# A minibinder on the helices of a carboxymuconolactone decarboxylase family protein

The starting design was a 93-residue minibinder that laid a sheet and two helices against a largely helical surface of its target, a carboxymuconolactone decarboxylase family protein from Glutamicibacter arilaitensis. All structures and binding outcomes described here came from computation, and none was measured.

Target sequence: MSDRTAELINLRVSQINGCAYCLDLHARKALGASETLQRITLLRAWDECGGLFTEEECAALAIAEAATDLPNPEERIAAVASARLVLSDEQVAAIQWIAIAMNAFNRISILLRHPVKERELS

Starting binder sequence: RKRYTLSVVKRGKRAVLRLTDEDGNSVEFTADNGSLSLKSSIPVSKQEEIQAAFTAIIEEAAGDPRKKMFNLFMSAMDGEDDEDGEESFEFEV

In silico complex, binder last:
């Protein structure tokens, strides 16, 4: 899995959980991994963006949302089943691990009150 | 119930968070000067089980003295070359 795709997952999970520290960190990492401001800004509405995100990216984001929001079992099963139409079992497992790990790190950062540093405009 | 080892090793700006099951299957998250990477030896048939165990273990560990483990890892995620260290704990899930 590319760093770019991993950072999309990290950002989306952090948006849902409201982790300011993780949003700051992973937005900078996403830009460093050739992500664009447009895609980062529109990420919270990825499913309304047409072809701005690839089928594989949309599948990864659907898994990440299901792993974070924990909708009813039917919705979680459907998200994974749909993702497997375009992703291998290994890709799905990797996406699930990144989403699970980011959920854990979001909660840790929030509970420990990790600060956000004001940065220079660049 | 099954046993897992959760460990962190931080040296400089690099930290590895590893979960290992009784059979030696593992998932590793490496934070290296802020870059995160993943390495896994977990067979597809055990992915859901071990993912659930990881979630339970992290939730148990986040709210007690074991939080130093996560501070070590998060420091490397932030790219900081502060205090080195290591922690390891066993969990039953």
């Amino acid at each position: 899995m590319s760093d770019r795709t991993a950072e999309l997952i990290n950002l989306r999970v952090s948006q849902i959980n409201g982790c300011a520290y993780c949003l700051d960190l992973h937005a900078r990492k996403a830009l460093g991994a050739s992500e664009t401001l447009q895609r980062i800004t529109l990420l919270r509405a990825w499913d309304e963006c047409g072809g701005l995100f690839t089928e594989e990216e949309c599948a990864a984001l659907a898994i990440a949302e299901a792993a974070t929001d924990l909708p009813n079992p039917e919705e979680r099963i459907a998200a994974v089943a749909s993702a497997r139409l375009v992703l291998s079992d290994e890709q799905v497992a990797a996406i699930q691990w990144i989403a699970i790990a980011m959920n854990a790190f979001n909660r840790i950062s929030i509970l420990l009150r990790h600060p956000v540093k004001e940065r220079e405009l660049s | 119930r099954k046993r897992y080892t959760l460990s962190v090793v931080k040296r400089g700006k690099r930290a590895v968070l590893r979960l290992t099951d009784e059979d030696g299957n593992s998932v590793e998250f490496t934070a290296d000067n802020g870059s995160l990477s993943l390495k896994s030896s977990i067979p597809v048939s055990k992915q859901e089980e071990i993912q659930a165990a990881f979630t339970a273990i992290i939730e148990e560990a986040a709210g007690d003295p074991r939080k130093k483990m996560f501070n070590l890892f998060m420091s490397a995620m932030d790219g900081e070359d502060d205090e080195d260290g290591e922690e390891s704990f066993e969990f039953e899930v």

The binder surrounded the target's W97 with V27 and F29 from strand 3, L38 from strand 4, I42 from a loop, and Q47, I50, Q51 and F54 from helix 1. Farther along that helix, E59 formed a salt bridge with the target's R107. Helix 2 covered a neighboring patch, setting F70, F73, M74, M77 and D78 against the target's Y21, L25, F105, I108 and H114.

Each mutant carried one or more replacements in the binder and was compared with the working design, meaning the best design up to that point.

## Strands and helix 1 near the target's W97

The mutant S40N scored about level with the starting design. On strand 4, serine had made no lasting contact with the target, and asparagine only grazed the target's W97. Elsewhere, binder G34 lost its backbone hydrogen bond to the target's K29. The replacement was not kept.

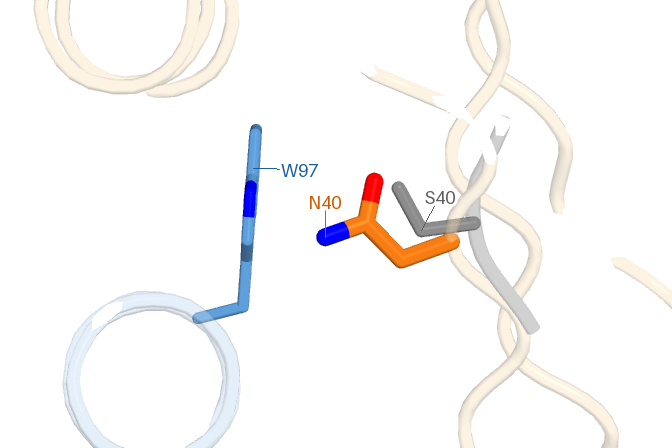
S40N beside the target's W97, with the old side chain in gray, the new one in orange and target residues in blue. Here and below, any dashes link polar atoms that lie close in one sampled model; the description keeps to bonds found in a majority of the models.

With V44L+I50M, the modelled interface improved, and this mutant became the working design. Both positions lay in helix 1. Leucine at 44 kept valine's contact with the target's D89 and also reached E90, while methionine at 50 rested against the target's W97 as isoleucine had. Longer side chains may have filled the space better, though this comparison could not divide the credit.

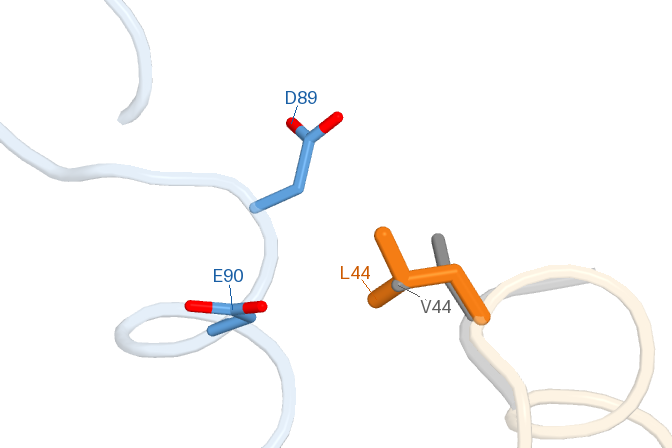
V44L with the target's D89 and E90.

F29W+Q47R was inferior by the score and was set aside. Tryptophan on strand 3 touched the same target residues as phenylalanine, W97 and A101. Arginine in helix 1 stayed against the target's A93 but lacked glutamine's hydrogen bond to W97. That loss, or the larger ring, may have outweighed a new hydrogen bond between binder S35 and the target's D3.

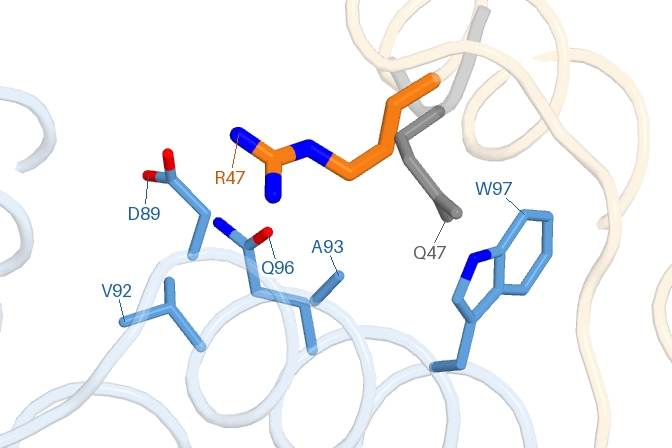
Q47R among the target's D89, V92, A93, Q96 and W97.

## The rim and the aromatic center

The modelled interface deteriorated with G34Y+L44F+D78W. Tyrosine in the loop at 34 leaned on the target's L25 but gave up glycine's backbone hydrogen bond to K29. Phenylalanine at 44 merely repeated leucine's contacts. In helix 2, tryptophan lay against the target's Y21, which aspartate had only skimmed, while binder M74 lost touch with that ring. Added aromatic bulk had not paid off, and the mutant was dropped.

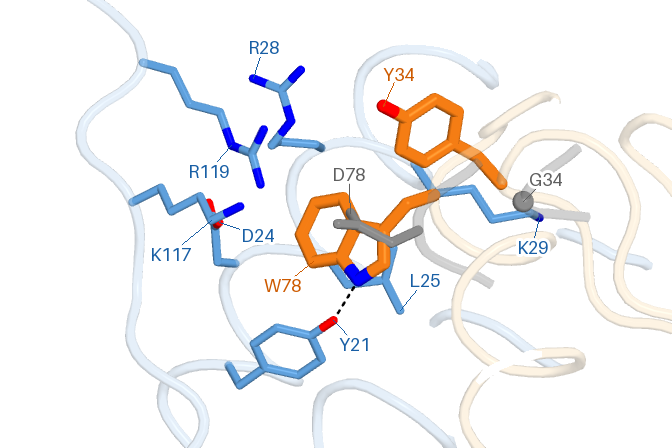
D78W and G34Y near the target's Y21, D24, L25, R28, K29, K117 and R119.

I42A+L44Q+M74F also proved inferior by the score. Shortening loop residue 42 removed its contact with the target's W97, a plausible cost. Glutamine at 44 hydrogen-bonded to the backbone of the target's D89 but no longer reached E90. Phenylalanine at 74 in helix 2 exchanged the target's Y21 for I108, while keeping F105 and H114. None of the three was retained.

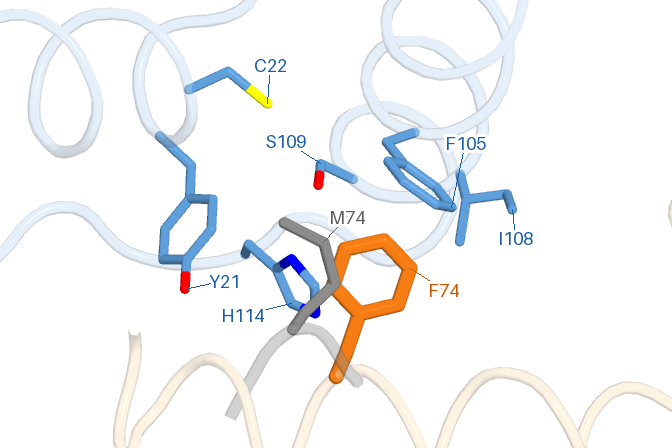
M74F with the target's Y21, C22, F105, I108, S109 and H114.

Q51M+F54Y made the modelled interface deteriorate sharply. Both original helix 1 residues had pressed against the target's W97 and I100, but the mutant could not be placed reliably, so its contacts were unknown. Burying a tyrosine hydroxyl or removing the glutamine amide could each have been responsible.

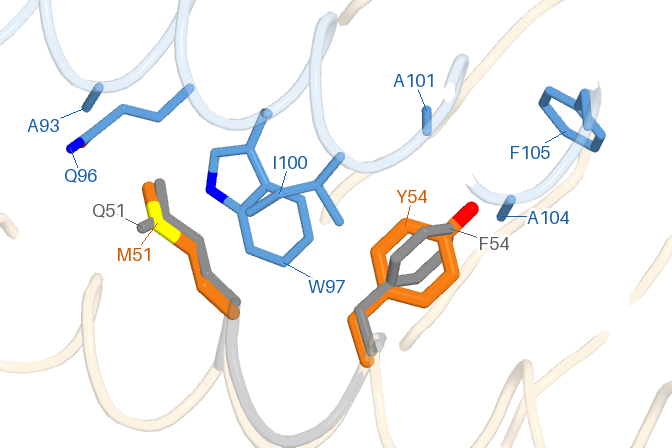
Q51M and F54Y with the target's A93, Q96, W97, I100, A101, A104 and F105.

The single replacement V27D was far inferior by the score. Valine on strand 3 had touched the target's W97, and with aspartate no dependable binding arrangement emerged. A carboxylate is costly to remove from water and suits a strand poorly, so it probably disturbed this hydrophobic cluster. Both this mutant and the previous one were discarded.

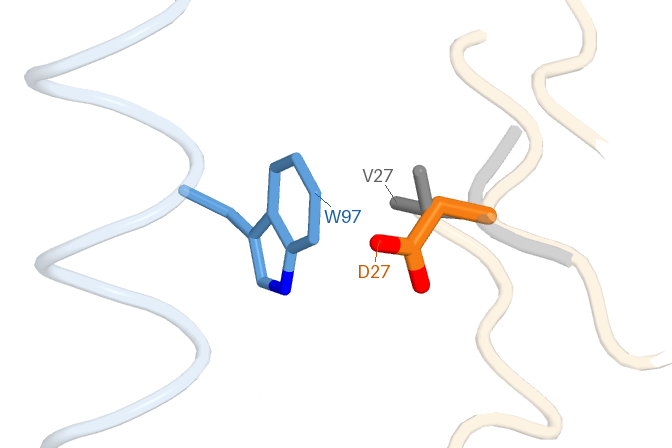
V27D, laid onto the earlier design's pose, beside the target's W97.

## Contacts along both binder helices

S35R+I58S+E80D was far superior by the score and became the working design. Arginine on strand 4 formed a salt bridge with the target's D3, where serine had held no steady contact. Serine at 58 in helix 1 only brushed the target's A104, which isoleucine had covered, and the shorter acid at loop position 80 lost a salt bridge to the target's K117. Meanwhile, binder L36, F70 and M74 gained contacts with the target's I98, F105 and S109, respectively, although M74 left Y21. The binder may have settled differently, but no single replacement could be credited.

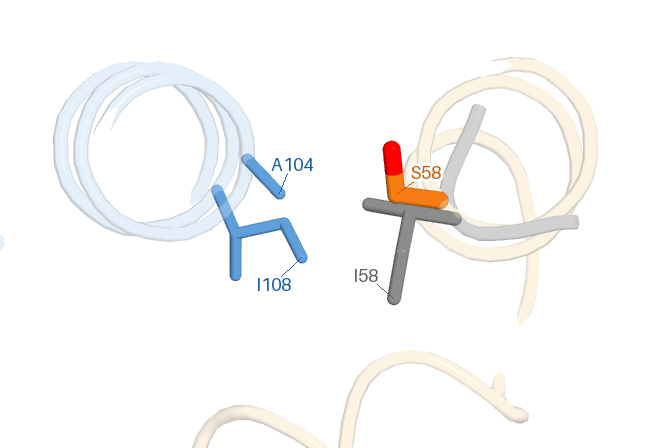
I58S near the target's A104 and I108.

N71S left the score essentially unchanged and was not adopted. Asparagine in helix 2 had hydrogen-bonded to the target's H114, whereas serine found no steady partner. Binder K67 also left the target's L112, and binder A62 met I108. The hydrogen bond appeared dispensable.

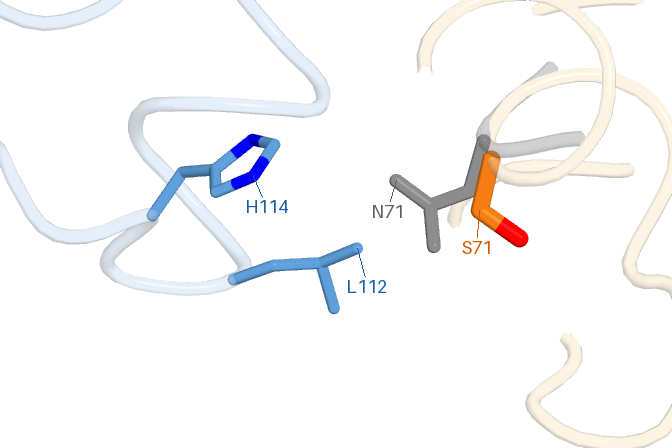
N71S with the target's L112 and H114.

With L44V+M50V, the modelled interface deteriorated greatly. In helix 1, valine at 44 retained only a faint touch on the target's D89, while valine at 50 still met W97. Binder I42 lost its contact with the target's W97, and binder M74 with S109. The shorter side chains seemed to fit less well, and the mutant was rejected.

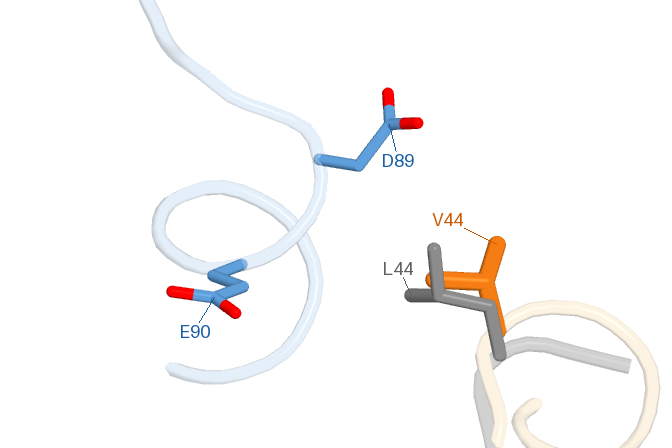
L44V beside the target's D89 and E90.

M50V alone was likewise far inferior by the score, showing that this replacement sufficed for a large predicted loss. Valine still touched the target's W97, and only the contact of binder M74 with the target's S109 disappeared, so the contacts explained little. Methionine, which stayed, may have fitted the ring more closely than short, branched valine, and it also suits a helix better.

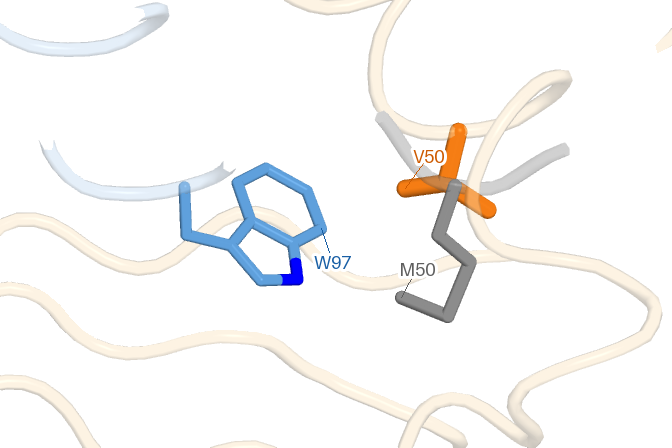
M50V against the target's W97.

## Helix 2 and its flanking residues

The modelled interface held steady with N71K+D78E, both in helix 2. Lysine traded the hydrogen bond to the target's H114 for contact with L112. Glutamate kept aspartate's hydrogen bond to the target's Y21 and lay against its ring, but lost the L25 contact and the R28 salt bridge. These exchanges brought no net gain and were not carried forward.

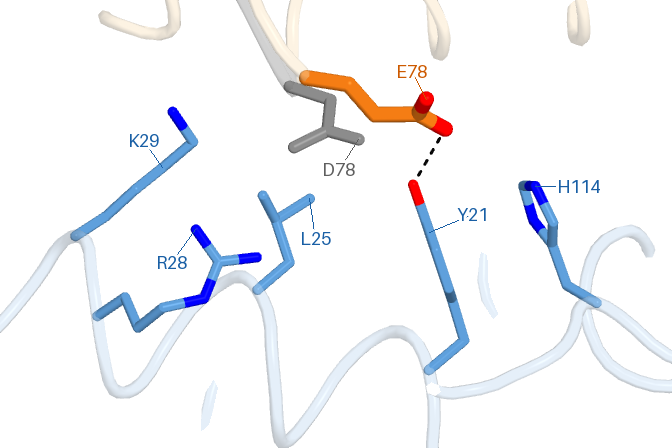
D78E among the target's Y21, L25, R28, K29 and H114.

G79E was superior by the score and gave the next working design. Glycine in the loop after helix 2 had made no stable contact, whereas glutamate formed a salt bridge with the target's K29. Because this was the only replacement, the new charge pair was the likeliest reason for the gain.

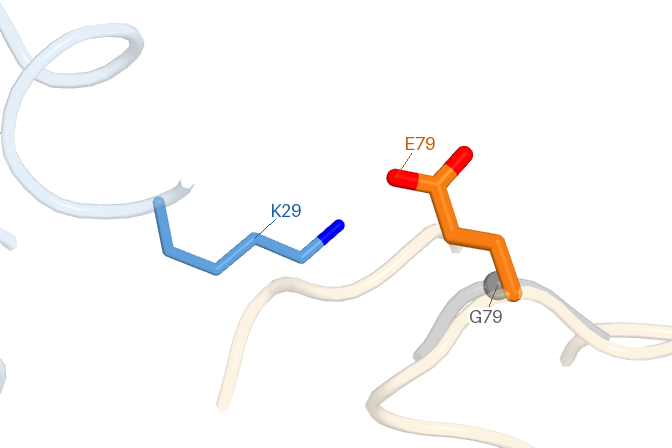
G79E with the target's K29.

M74L made little difference to the score. Methionine in helix 2 had spanned the target's Y21, F105, I108 and S109, while leucine held only Y21. The contacts did not explain why so much narrower a footprint was tolerated. Methionine remained.

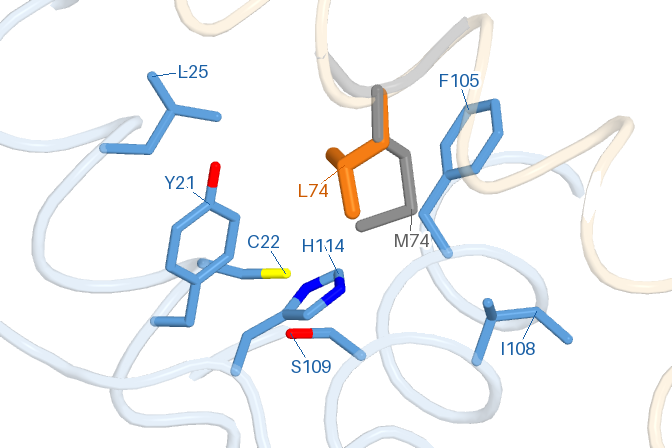
M74L near the target's Y21, C22, L25, F105, I108, S109 and H114.

For A62I+N71M, the score again stayed about the same. Isoleucine in helix 1 nestled against the target's R107, I108 and L111, which alanine had scarcely reached. Methionine at 71 kept the contact with the target's L112 but could not preserve the H114 hydrogen bond. The extra hydrophobic surface gave no net predicted benefit, so neither replacement was kept.

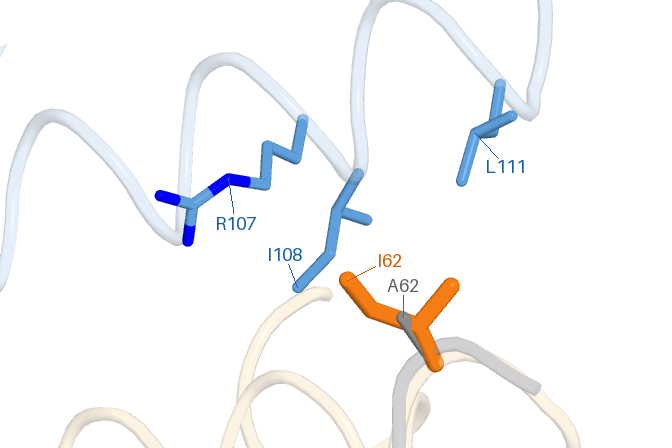
A62I with the target's R107, I108 and L111.

K67R scored on a par with the working design, which kept its lysine. Both side chains reached from helix 2 to the target's L112, probably using the nonpolar stem that they share.

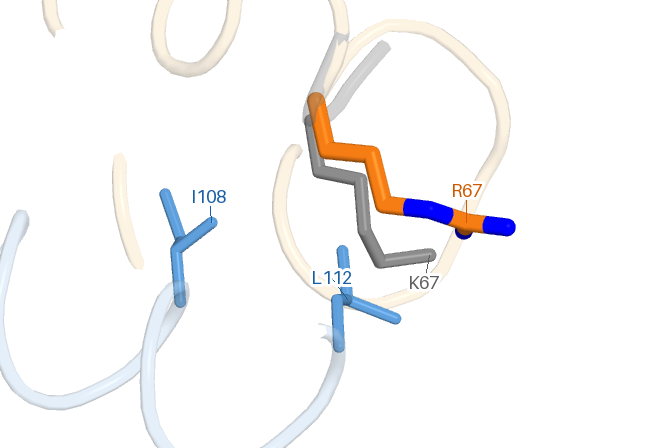
K67R near the target's I108 and L112.

## The sheet face and its neighbors

L19I+F29W+R35E was far inferior by the score. Isoleucine on strand 2 lost leucine's marginal contact with the target's W97, and tryptophan at 29 again met W97 and A101. Glutamate at 35 put a negative charge near the target's D3, which arginine had only lightly touched in this comparison. Repulsion was a plausible cause, although F29W had also appeared in an earlier inferior mutant. New hydrogen bonds from binder G34 and Q51 to the target's K29 and Q96 did not rescue it.

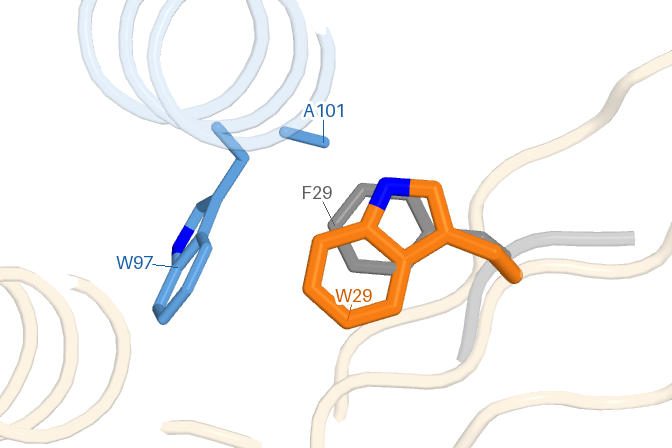
F29W with the target's W97 and A101.

The modelled interface deteriorated markedly with G34E+T55F+F70Y. Glutamate in the loop gained a salt bridge and a backbone hydrogen bond to the target's K29, but binder E79 lost its own bridge to that lysine, suggesting competition. Phenylalanine at 55 in helix 1 lay against the target's I100, which threonine had grazed. Tyrosine at 70 in helix 2 kept the target's F105 and I108, perhaps burying its hydroxyl unfavorably. Binder N71 also lost its bond to the target's H114. The working design stood.

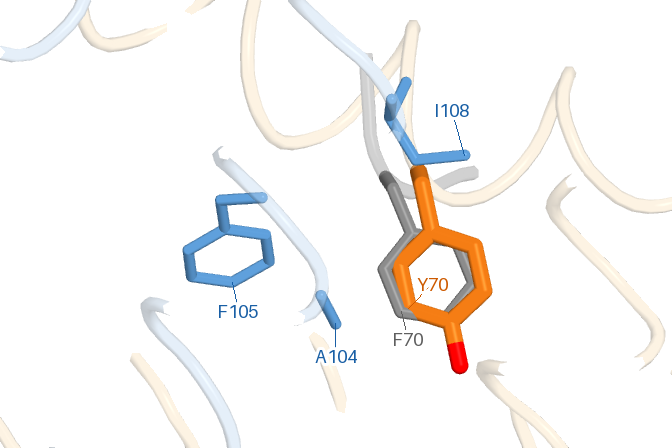
F70Y near the target's A104, F105 and I108.

F29L+L38M+A62V was far inferior by the score and was discarded too. Leucine at 29 kept the target's A101 but no longer reached W97. Methionine on strand 4 preserved contacts with the target's A94 and W97, and valine at 62 leaned more firmly on L111 than alanine had. Binder L17 lost the target's F105, and binder N71 its H114 bond. Thinner coverage of the two aromatic rings was a likely contributor.

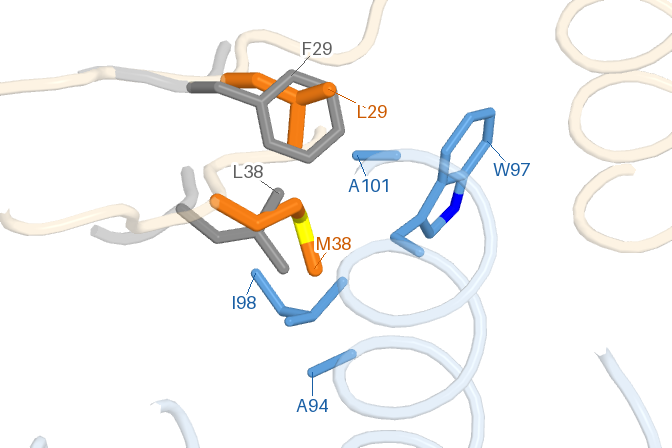
L38M and F29L with the target's A94, W97, I98 and A101.

## The complete interface

The best design overall carried S35R+V44L+I50M+I58S+G79E+E80D. It was far superior to the start by the score, and its interface was predicted with confidence.

Final binder sequence: RKRYTLSVVKRGKRAVLRLTDEDGNSVEFTADNGRLSLKSSIPLSKQEEMQAAFTAISEEAAGDPRKKMFNLFMSAMDEDDDEDGEESFEFEV

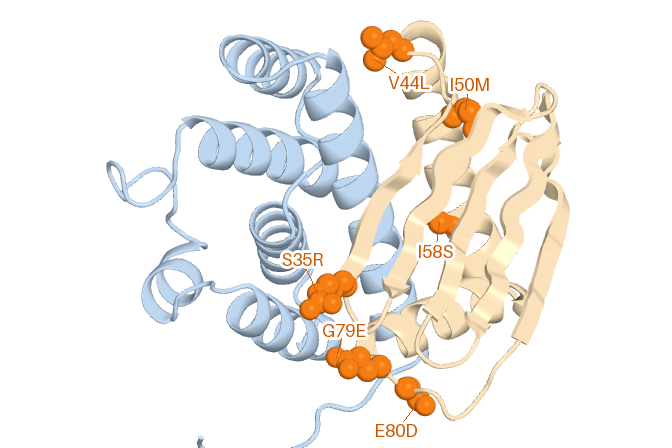
The final complex, with the target in pale blue, the binder in pale orange and side chains differing from the start as orange spheres.

The predictions favored a close, mostly hydrophobic enclosure of the target's W97, built from binder V27, F29, L38, I42, M50 and F54, with Q51 alongside, Q47 supplying a hydrogen bond and L44 at the edge. A second nonpolar group, binder L17, F70, F73, M74 and M77, covered the target's F105 and its surroundings. Positions 67, 71 and 74 tolerated some variation.

Around these patches, the predictions favored complementary charges. The clearest case was glutamate at binder position 79 facing the target's K29. Binder E59 and D78 paired with the target's R107 and R28, and S58 hydrogen-bonded to R107 in the final model. Arginine at 35 belonged to a large gain, though its salt bridge to the target's D3 did not persist.

The clearest things to avoid were aspartate at binder position 27 and valine at 50. Evidence from combined replacements also argued, less directly, against resizing F29, putting tyrosine at 54 or 70, and placing an acid beside the target's D3. Extra bulk or extra contacts alone did not reliably improve predicted binding.